# Minibinder mutations against tail-specific protease

The target was tail-specific protease from Pseudomonadota, possibly a single domain of it.

Target sequence: MSLSLEGIGAVLQMDDDYTLINSMVPGGPAAKSKAITVGDRIVGVGQAGKPMVDVIGWRLDDVVSLIKGPKGSKVRLEVLPAGKGTKTRVVTLTRERIRLEDRAVKMTIKTVGKEKVAVFDIPGFYVGLTDDVKVQLQKMAKQNVKSVIIDLRTNGGAR

Starting binder sequence: SLRLIDVIQLEKSREGGTVTKTFVFKFEDDNGEEVDLVVKAIAPDDESAEIVFSILFDLFLFSR

Every structure and binding effect described here was predicted by computation, not measured.

## L to A at position 37, S to N at position 48

This mutant was much less likely to bind, by the model, so the starting design remained the parent. Binder L37, on the third strand, had rested against target K146, S147 and V148. In the binder's helix, S48 had touched target F125 and hydrogen-bonded to the backbone of A158. The mutant could not be placed reliably. Alanine may have removed needed hydrophobic bulk, but neither mutation was tested alone.

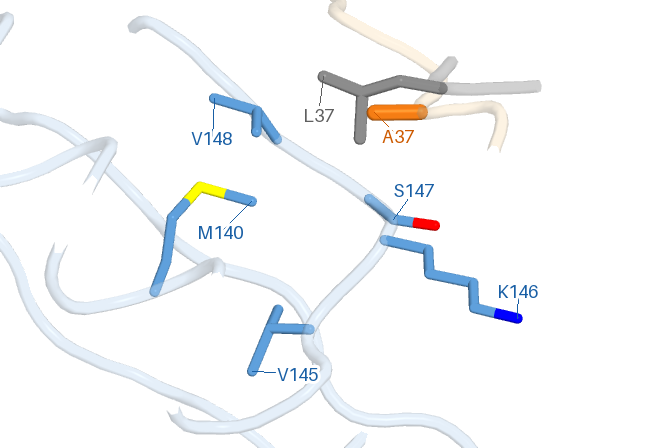
L to A at position 37, with the old side chain gray, the new one orange, and target M140 and V145 to V148 blue. Here and below, any dashes link polar atoms that lie close in one sampled model; the discussion ignores those that don't recur across predictions.

## L to A at position 37, K to V at 40, A to G at 41, A to M at 49

These mutations were predicted to be strongly deleterious and were dropped. Again no dependable complex emerged. Binder K40 had formed backbone hydrogen bonds with target V148 and I150, while A41 and A49 had only grazed I150 and L152, respectively. The repeated loss of L37 made it a suspect, although a flexible glycine could also have loosened the strand.

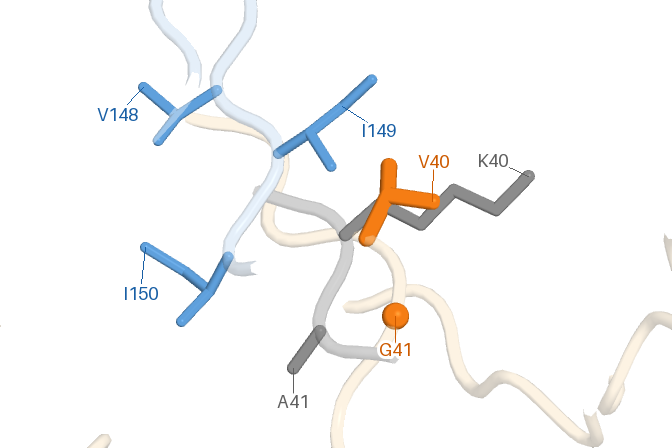
K to V at position 40 and A to G at 41, overlaid on the parent's pose beside target V148, I149 and I150.

## V to P at position 38, K to E at 40, P to R at 44, S to D at 48

The model made this mutant more likely to bind, and it became the parent. Proline has no amide hydrogen to donate, and binder P38 lost the backbone bond to target K146 while keeping the one to V148. E40 preserved the strand pairing. Loop residue R44 gave up proline's packing on target L152 and brushed R153 and N155. D48 stayed against F125 without the bond to A158, and binder T18 gained contact with R153. These contacts did not clearly explain the improvement.

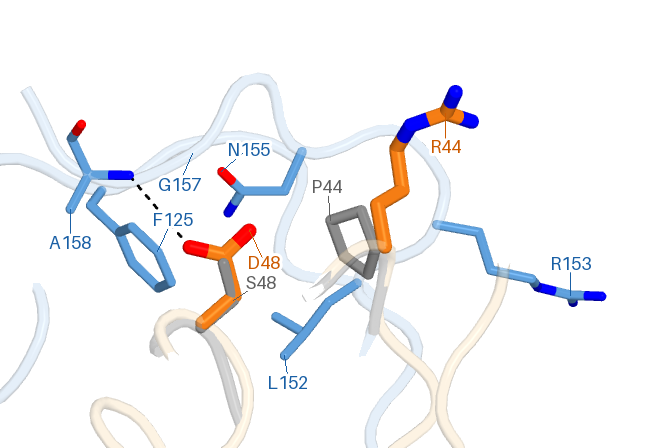
S to D at position 48 and P to R at 44, near target F125, L152, R153, N155 and A158.

## K to V at position 12, E to R at 40, L to I at 59, S to N at 63

The set was predicted to be neutral, and the parent was kept. Binder position 12 stayed off the interface. I59 covered the same target helix residues as leucine: T130, V133, K134 and L137. N63 added a hydrogen bond to K134 without net benefit. The charge reversal at position 40 left its bonds intact, as suits a residue that pairs through its backbone.

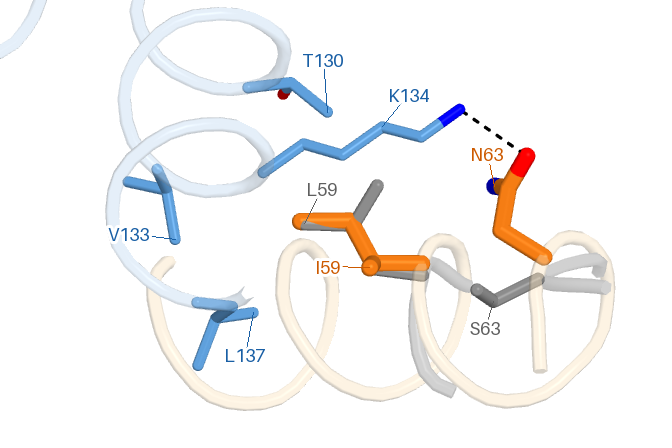
L to I at position 59 and S to N at 63, beside target T130, V133, K134 and L137.

## T to L at position 18, D to R at 45

Predicted to be helpful, this pair was carried forward. On the binder's second strand, L18 lay against target R153 as threonine had, perhaps covering more of the arginine's aliphatic stem. In the loop, D45 had made no lasting contact, whereas R45 reached lightly toward target G156, G157 and A158. Either mutation could have supplied the gain.

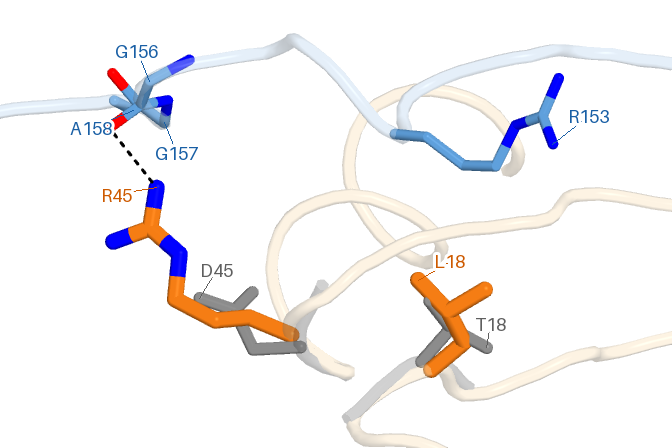
T to L at position 18 and D to R at 45, with target R153 and G156 to A158.

## V to L at position 24, A to V at 49, I to R at 51, L to I at 59

This combination was predicted to be beneficial and became the new parent. Binder L24 stayed clear of the target, V49 only grazed L152, and I59 retained leucine's partners. R51 replaced isoleucine against target F125, where an arginine can lie along the aromatic ring. Elsewhere in the binder helix, I55 gained F125 and lost V133, V52 lost F125, and L56 lost L137. The helix may have seated better, but no single mutation could be credited.

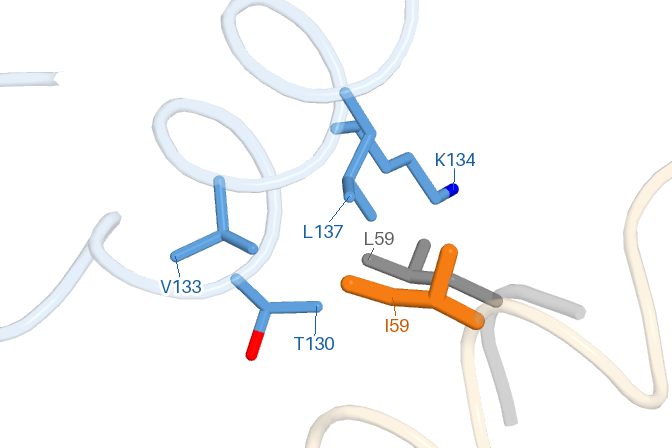
L to I at position 59, against target T130, V133, K134 and L137.

## E to Q at position 34, V to I at 49, V to I at 52, F to E at 57

By the model, this mutant was about as likely to bind as the parent, which stayed. Binder positions 34 and 57 had no persistent target contact before or after. I49 still only skimmed target L152, and I52 met I150 and L152 as valine had, so the extra methyl groups found no new partners. Binder L37 lost contact with S147.

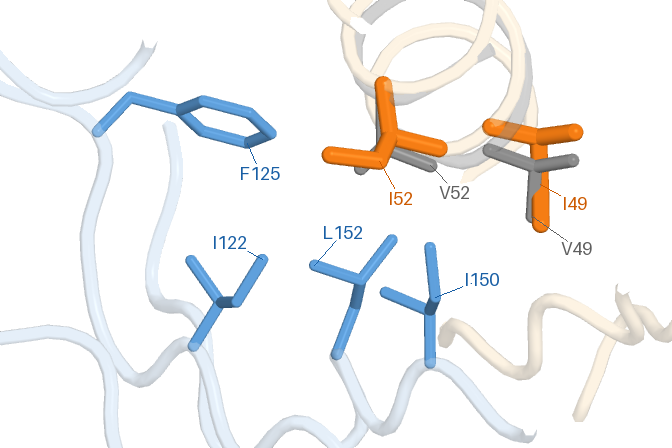
V to I at positions 52 and 49, near target I122, F125, I150 and L152.

## E to R at position 47, V to I at 52

The pair was predicted to be harmless but no improvement, and was not kept. Binder position 47 held no stable contact with either charge. I52 now reached target I122 as well as I150 and L152, suggesting that this hydrophobic patch had room for a slightly larger side chain without needing it.

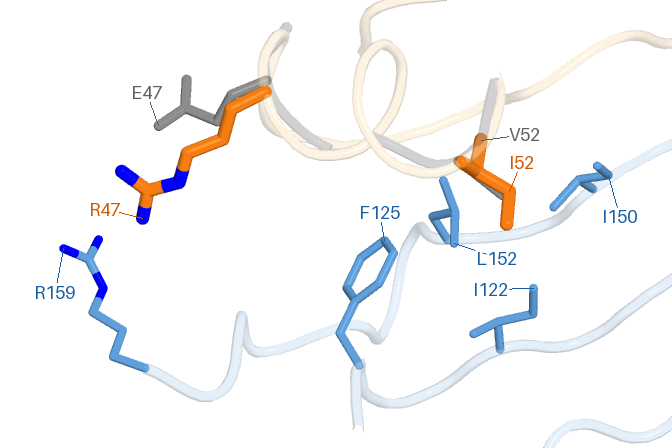
V to I at position 52 and E to R at 47, with target I122, F125, I150, L152 and R159.

## L to I at position 37, A to G at 43, D to N at 48, R to I at 51

This mutant was less likely to bind, by the model, and was set aside. Binder I37 touched target V145 and S147 but lost leucine's contact with V148, and G43 gave up alanine's packing on L152. N48 and I51 both stayed on F125, with N48 adding a hydrogen bond to the N155 backbone. Binder I55 lost F125 and F60 lost L137, while F25 gained L137. Poorer hydrophobic fit may have outweighed the new contacts.

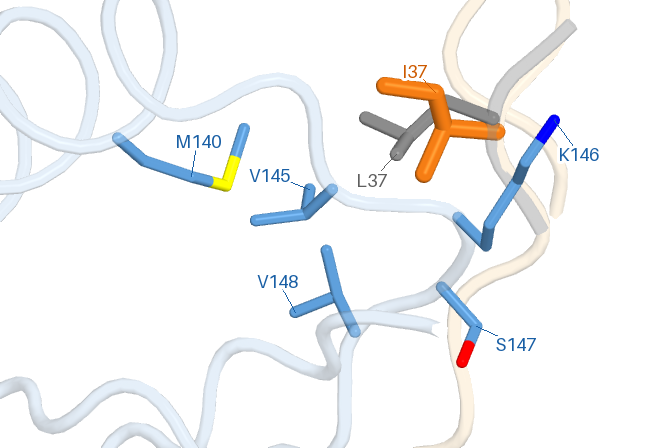
L to I at position 37, beside target M140 and V145 to V148.

## S to E at position 13, E to S at 15, E to N at 33, A to G at 43

The predicted effect was neutral, leaving the parent in place. Binder positions 13, 15 and 33 lay outside the interface. G43 again only brushed target L152 and R153, so alanine's methyl appeared dispensable and was unlikely to explain the previous decline on its own.

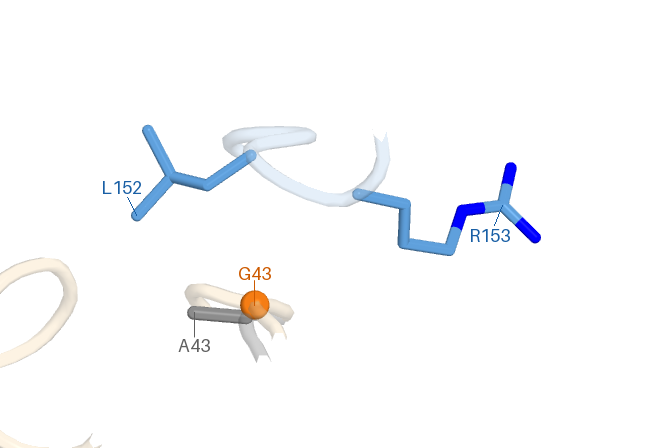
A to G at position 43, next to target L152 and R153.

## L to Y at position 18, V to S at 39, D to K at 48, R to Y at 51

These mutations were predicted to be very harmful and were discarded. No trustworthy binding mode was found. In the parent, binder L18 had contacted target R153, V39 had nestled against V148 and I150, and D48 and R51 had both met F125. A small polar serine would suit those aliphatic strand residues poorly, though any of the mutations could have contributed.

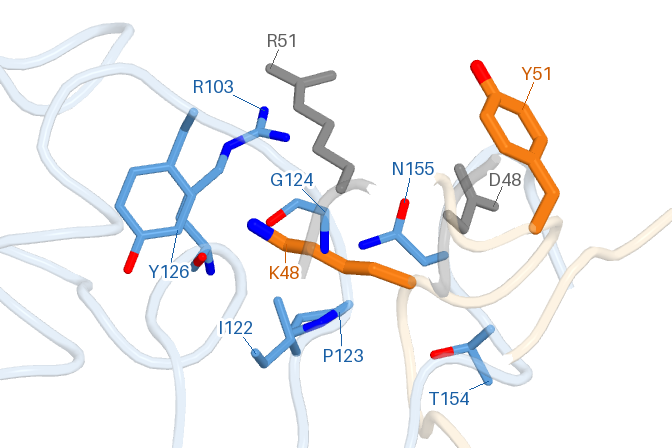
D to K at position 48 and R to Y at 51, overlaid on the parent's pose near target R103, I122, Y126 and N155.

## L to F at position 18, L to Y at 37, E to L at 40, R to K at 44

The model made this mutant less likely to bind, so the parent stood. Binder F18 kept target R153, and L40 kept the backbone pairing. Y37, however, left S147 and V148 and only skimmed V145 and K146, as if its ring did not fit leucine's site. K44 also lacked the hydrogen bond that the parent's R44 made to the R153 backbone.

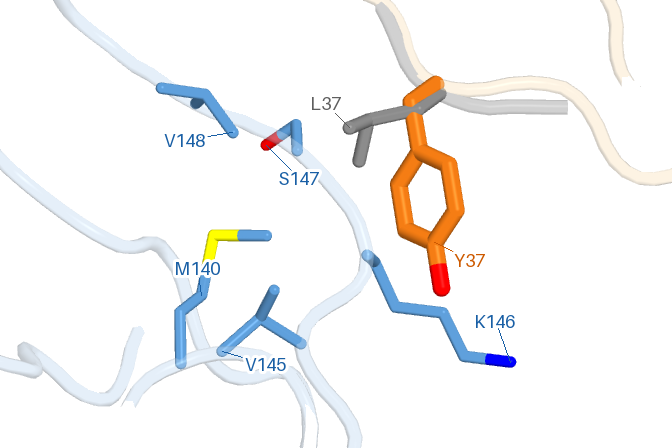
L to Y at position 37, beside target M140 and V145 to V148.

## L to K at position 37, L to K at 56

This pair was predicted to be severely deleterious and was rejected. Binder K37 exchanged packing on target S147 and V148 for a hydrogen bond to the V145 backbone, and K56 lost leucine's contact with I150. The binder shifted: V52 left L152 and I55 left F125 and T130, which D58 now touched. The cost of burying charges on a hydrophobic face probably drove the move.

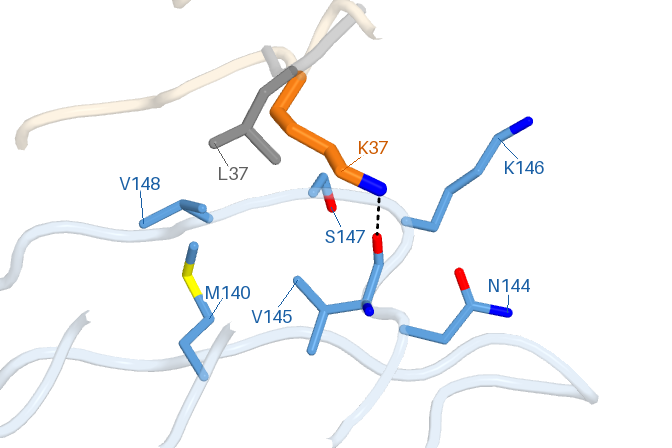
L to K at position 37, near target M140 and N144 to V148.

## V to I at position 39, D to T at 48, R to E at 51, F to E at 60

By the model, the mutant was far less likely to bind, and it was not retained. Binder I39 kept valine's partners. T48 and E51 both left target F125, the former for L152 and N155, the latter for packing and a hydrogen bond at A158. E60 lost phenylalanine's contact with L137. Binder V52 traded I150 for F125, and I55 and I59 lost T130. New backbone bonds to target R153 and G156 apparently could not offset the disturbed helix packing.

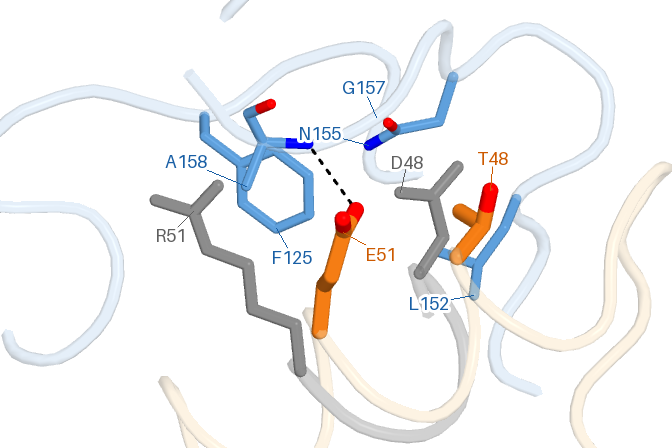
D to T at position 48 and R to E at 51, with target F125, L152, N155, G157 and A158.

## P to I at position 38, V to I at 52

The mutations were predicted to be harmful, and the parent remained. Binder I38 restored the backbone bond to target K146 but lost proline's packing on S147, and L37 likewise moved from S147 to K146. I52 kept I150 and L152. Since I52 had twice appeared in neutral mutants, losing the proline was the likelier cause; its rigid ring may have helped shape the strand.

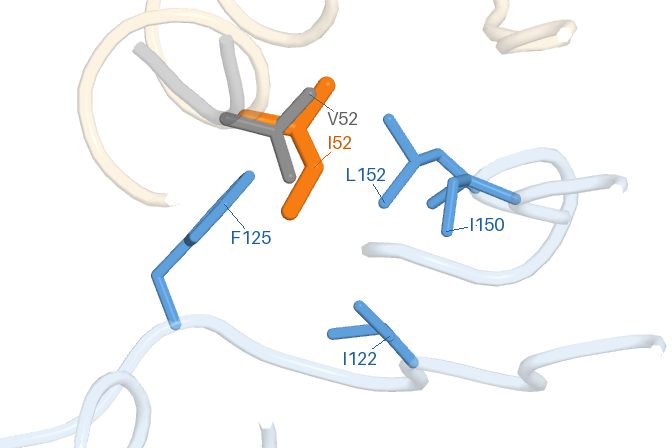
V to I at position 52, among target I122, F125, I150 and L152.

## V to Y at position 39, E to V at 40, R to K at 44, I to L at 55

This set was predicted to be neutral and was not adopted. Binder Y39 kept target V148 and I150 and extended to L137, while V40 maintained the strand pairing. L55 swapped F125 for V133, still touching L129 and T130. K44 again lost the bond to R153. That this could be tolerated pointed toward position 37 in the earlier decline involving K44.

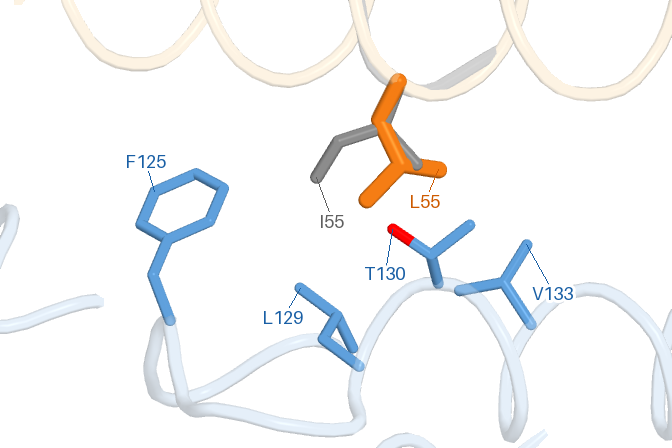
I to L at position 55, against target F125, L129, T130 and V133.

## V to I at position 39, E to G at 40, D to N at 48, I to V at 59

This mutant was no more or less likely to bind, by the model, and the parent was kept. Binder I39 retained target V148 and I150, and even glycine preserved the backbone bonds at position 40. N48 stayed on F125 and bonded to the N155 backbone, while R45 bonded to that of G156. The shorter V59 touched only K134, a loss those bonds may have balanced.

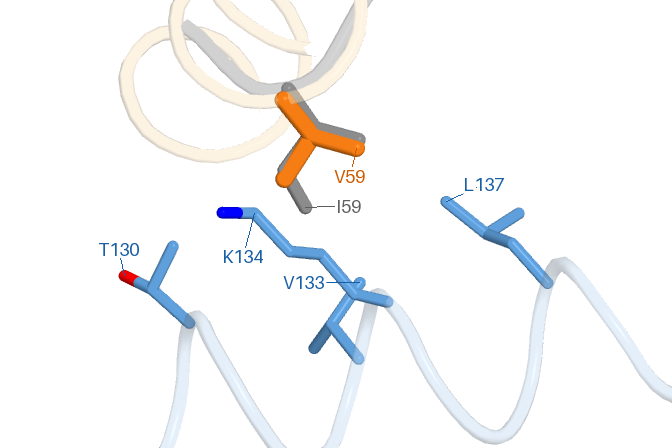
I to V at position 59, beside target T130, V133, K134 and L137.

## The overall best design and what the target favors

The best design was the parent established by the mutations at positions 24, 49, 51 and 59. It also carried L18, P38, E40, R44, R45 and D48 from earlier mutants. By the model, it was far more likely to bind than the start, and its interface was confidently predicted.

Final binder sequence: SLRLIDVIQLEKSREGGLVTKTFLFKFEDDNGEEVDLPVEAIARRDEDVERVFSILFDIFLFSR

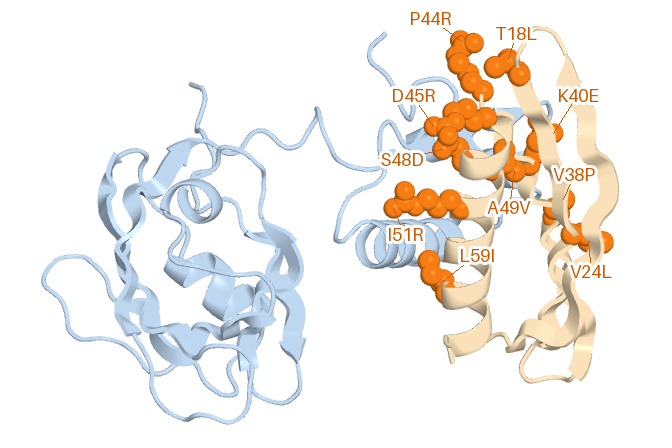
The final complex, with the target pale blue, the binder pale orange and side chains that differ from the start as orange spheres.

The predictions favored a binder strand pairing with target V148, I150 and L152 through the backbones of positions 38, 40 and 42. Proline appeared preferable at 38, while 40 accepted charged, hydrophobic or absent side chains. Leucine was favored at 37: every mutant replacing it fared worse, though always alongside other mutations. Position 39 accepted valine, isoleucine or tyrosine. Near target R153, the best design used L18, I42 and R44.

The predictions also favored a hydrophobic helix face, with V52 and L56 on target I150, I55 on F125, L129 and T130, and I59 and F60 toward L137. Similar aliphatic residues were tolerated at 52, 55 and 59. Beside target F125, aspartate or asparagine suited position 48, and arginine suited 51.

The choices to avoid, all inferred from combined mutations, were charges at 37, 56 or 60, serine at 39, and replacements at 48 and 51 that abandon F125. Extra hydrogen bonds at the edges did not make up for lost hydrophobic packing in these predictions.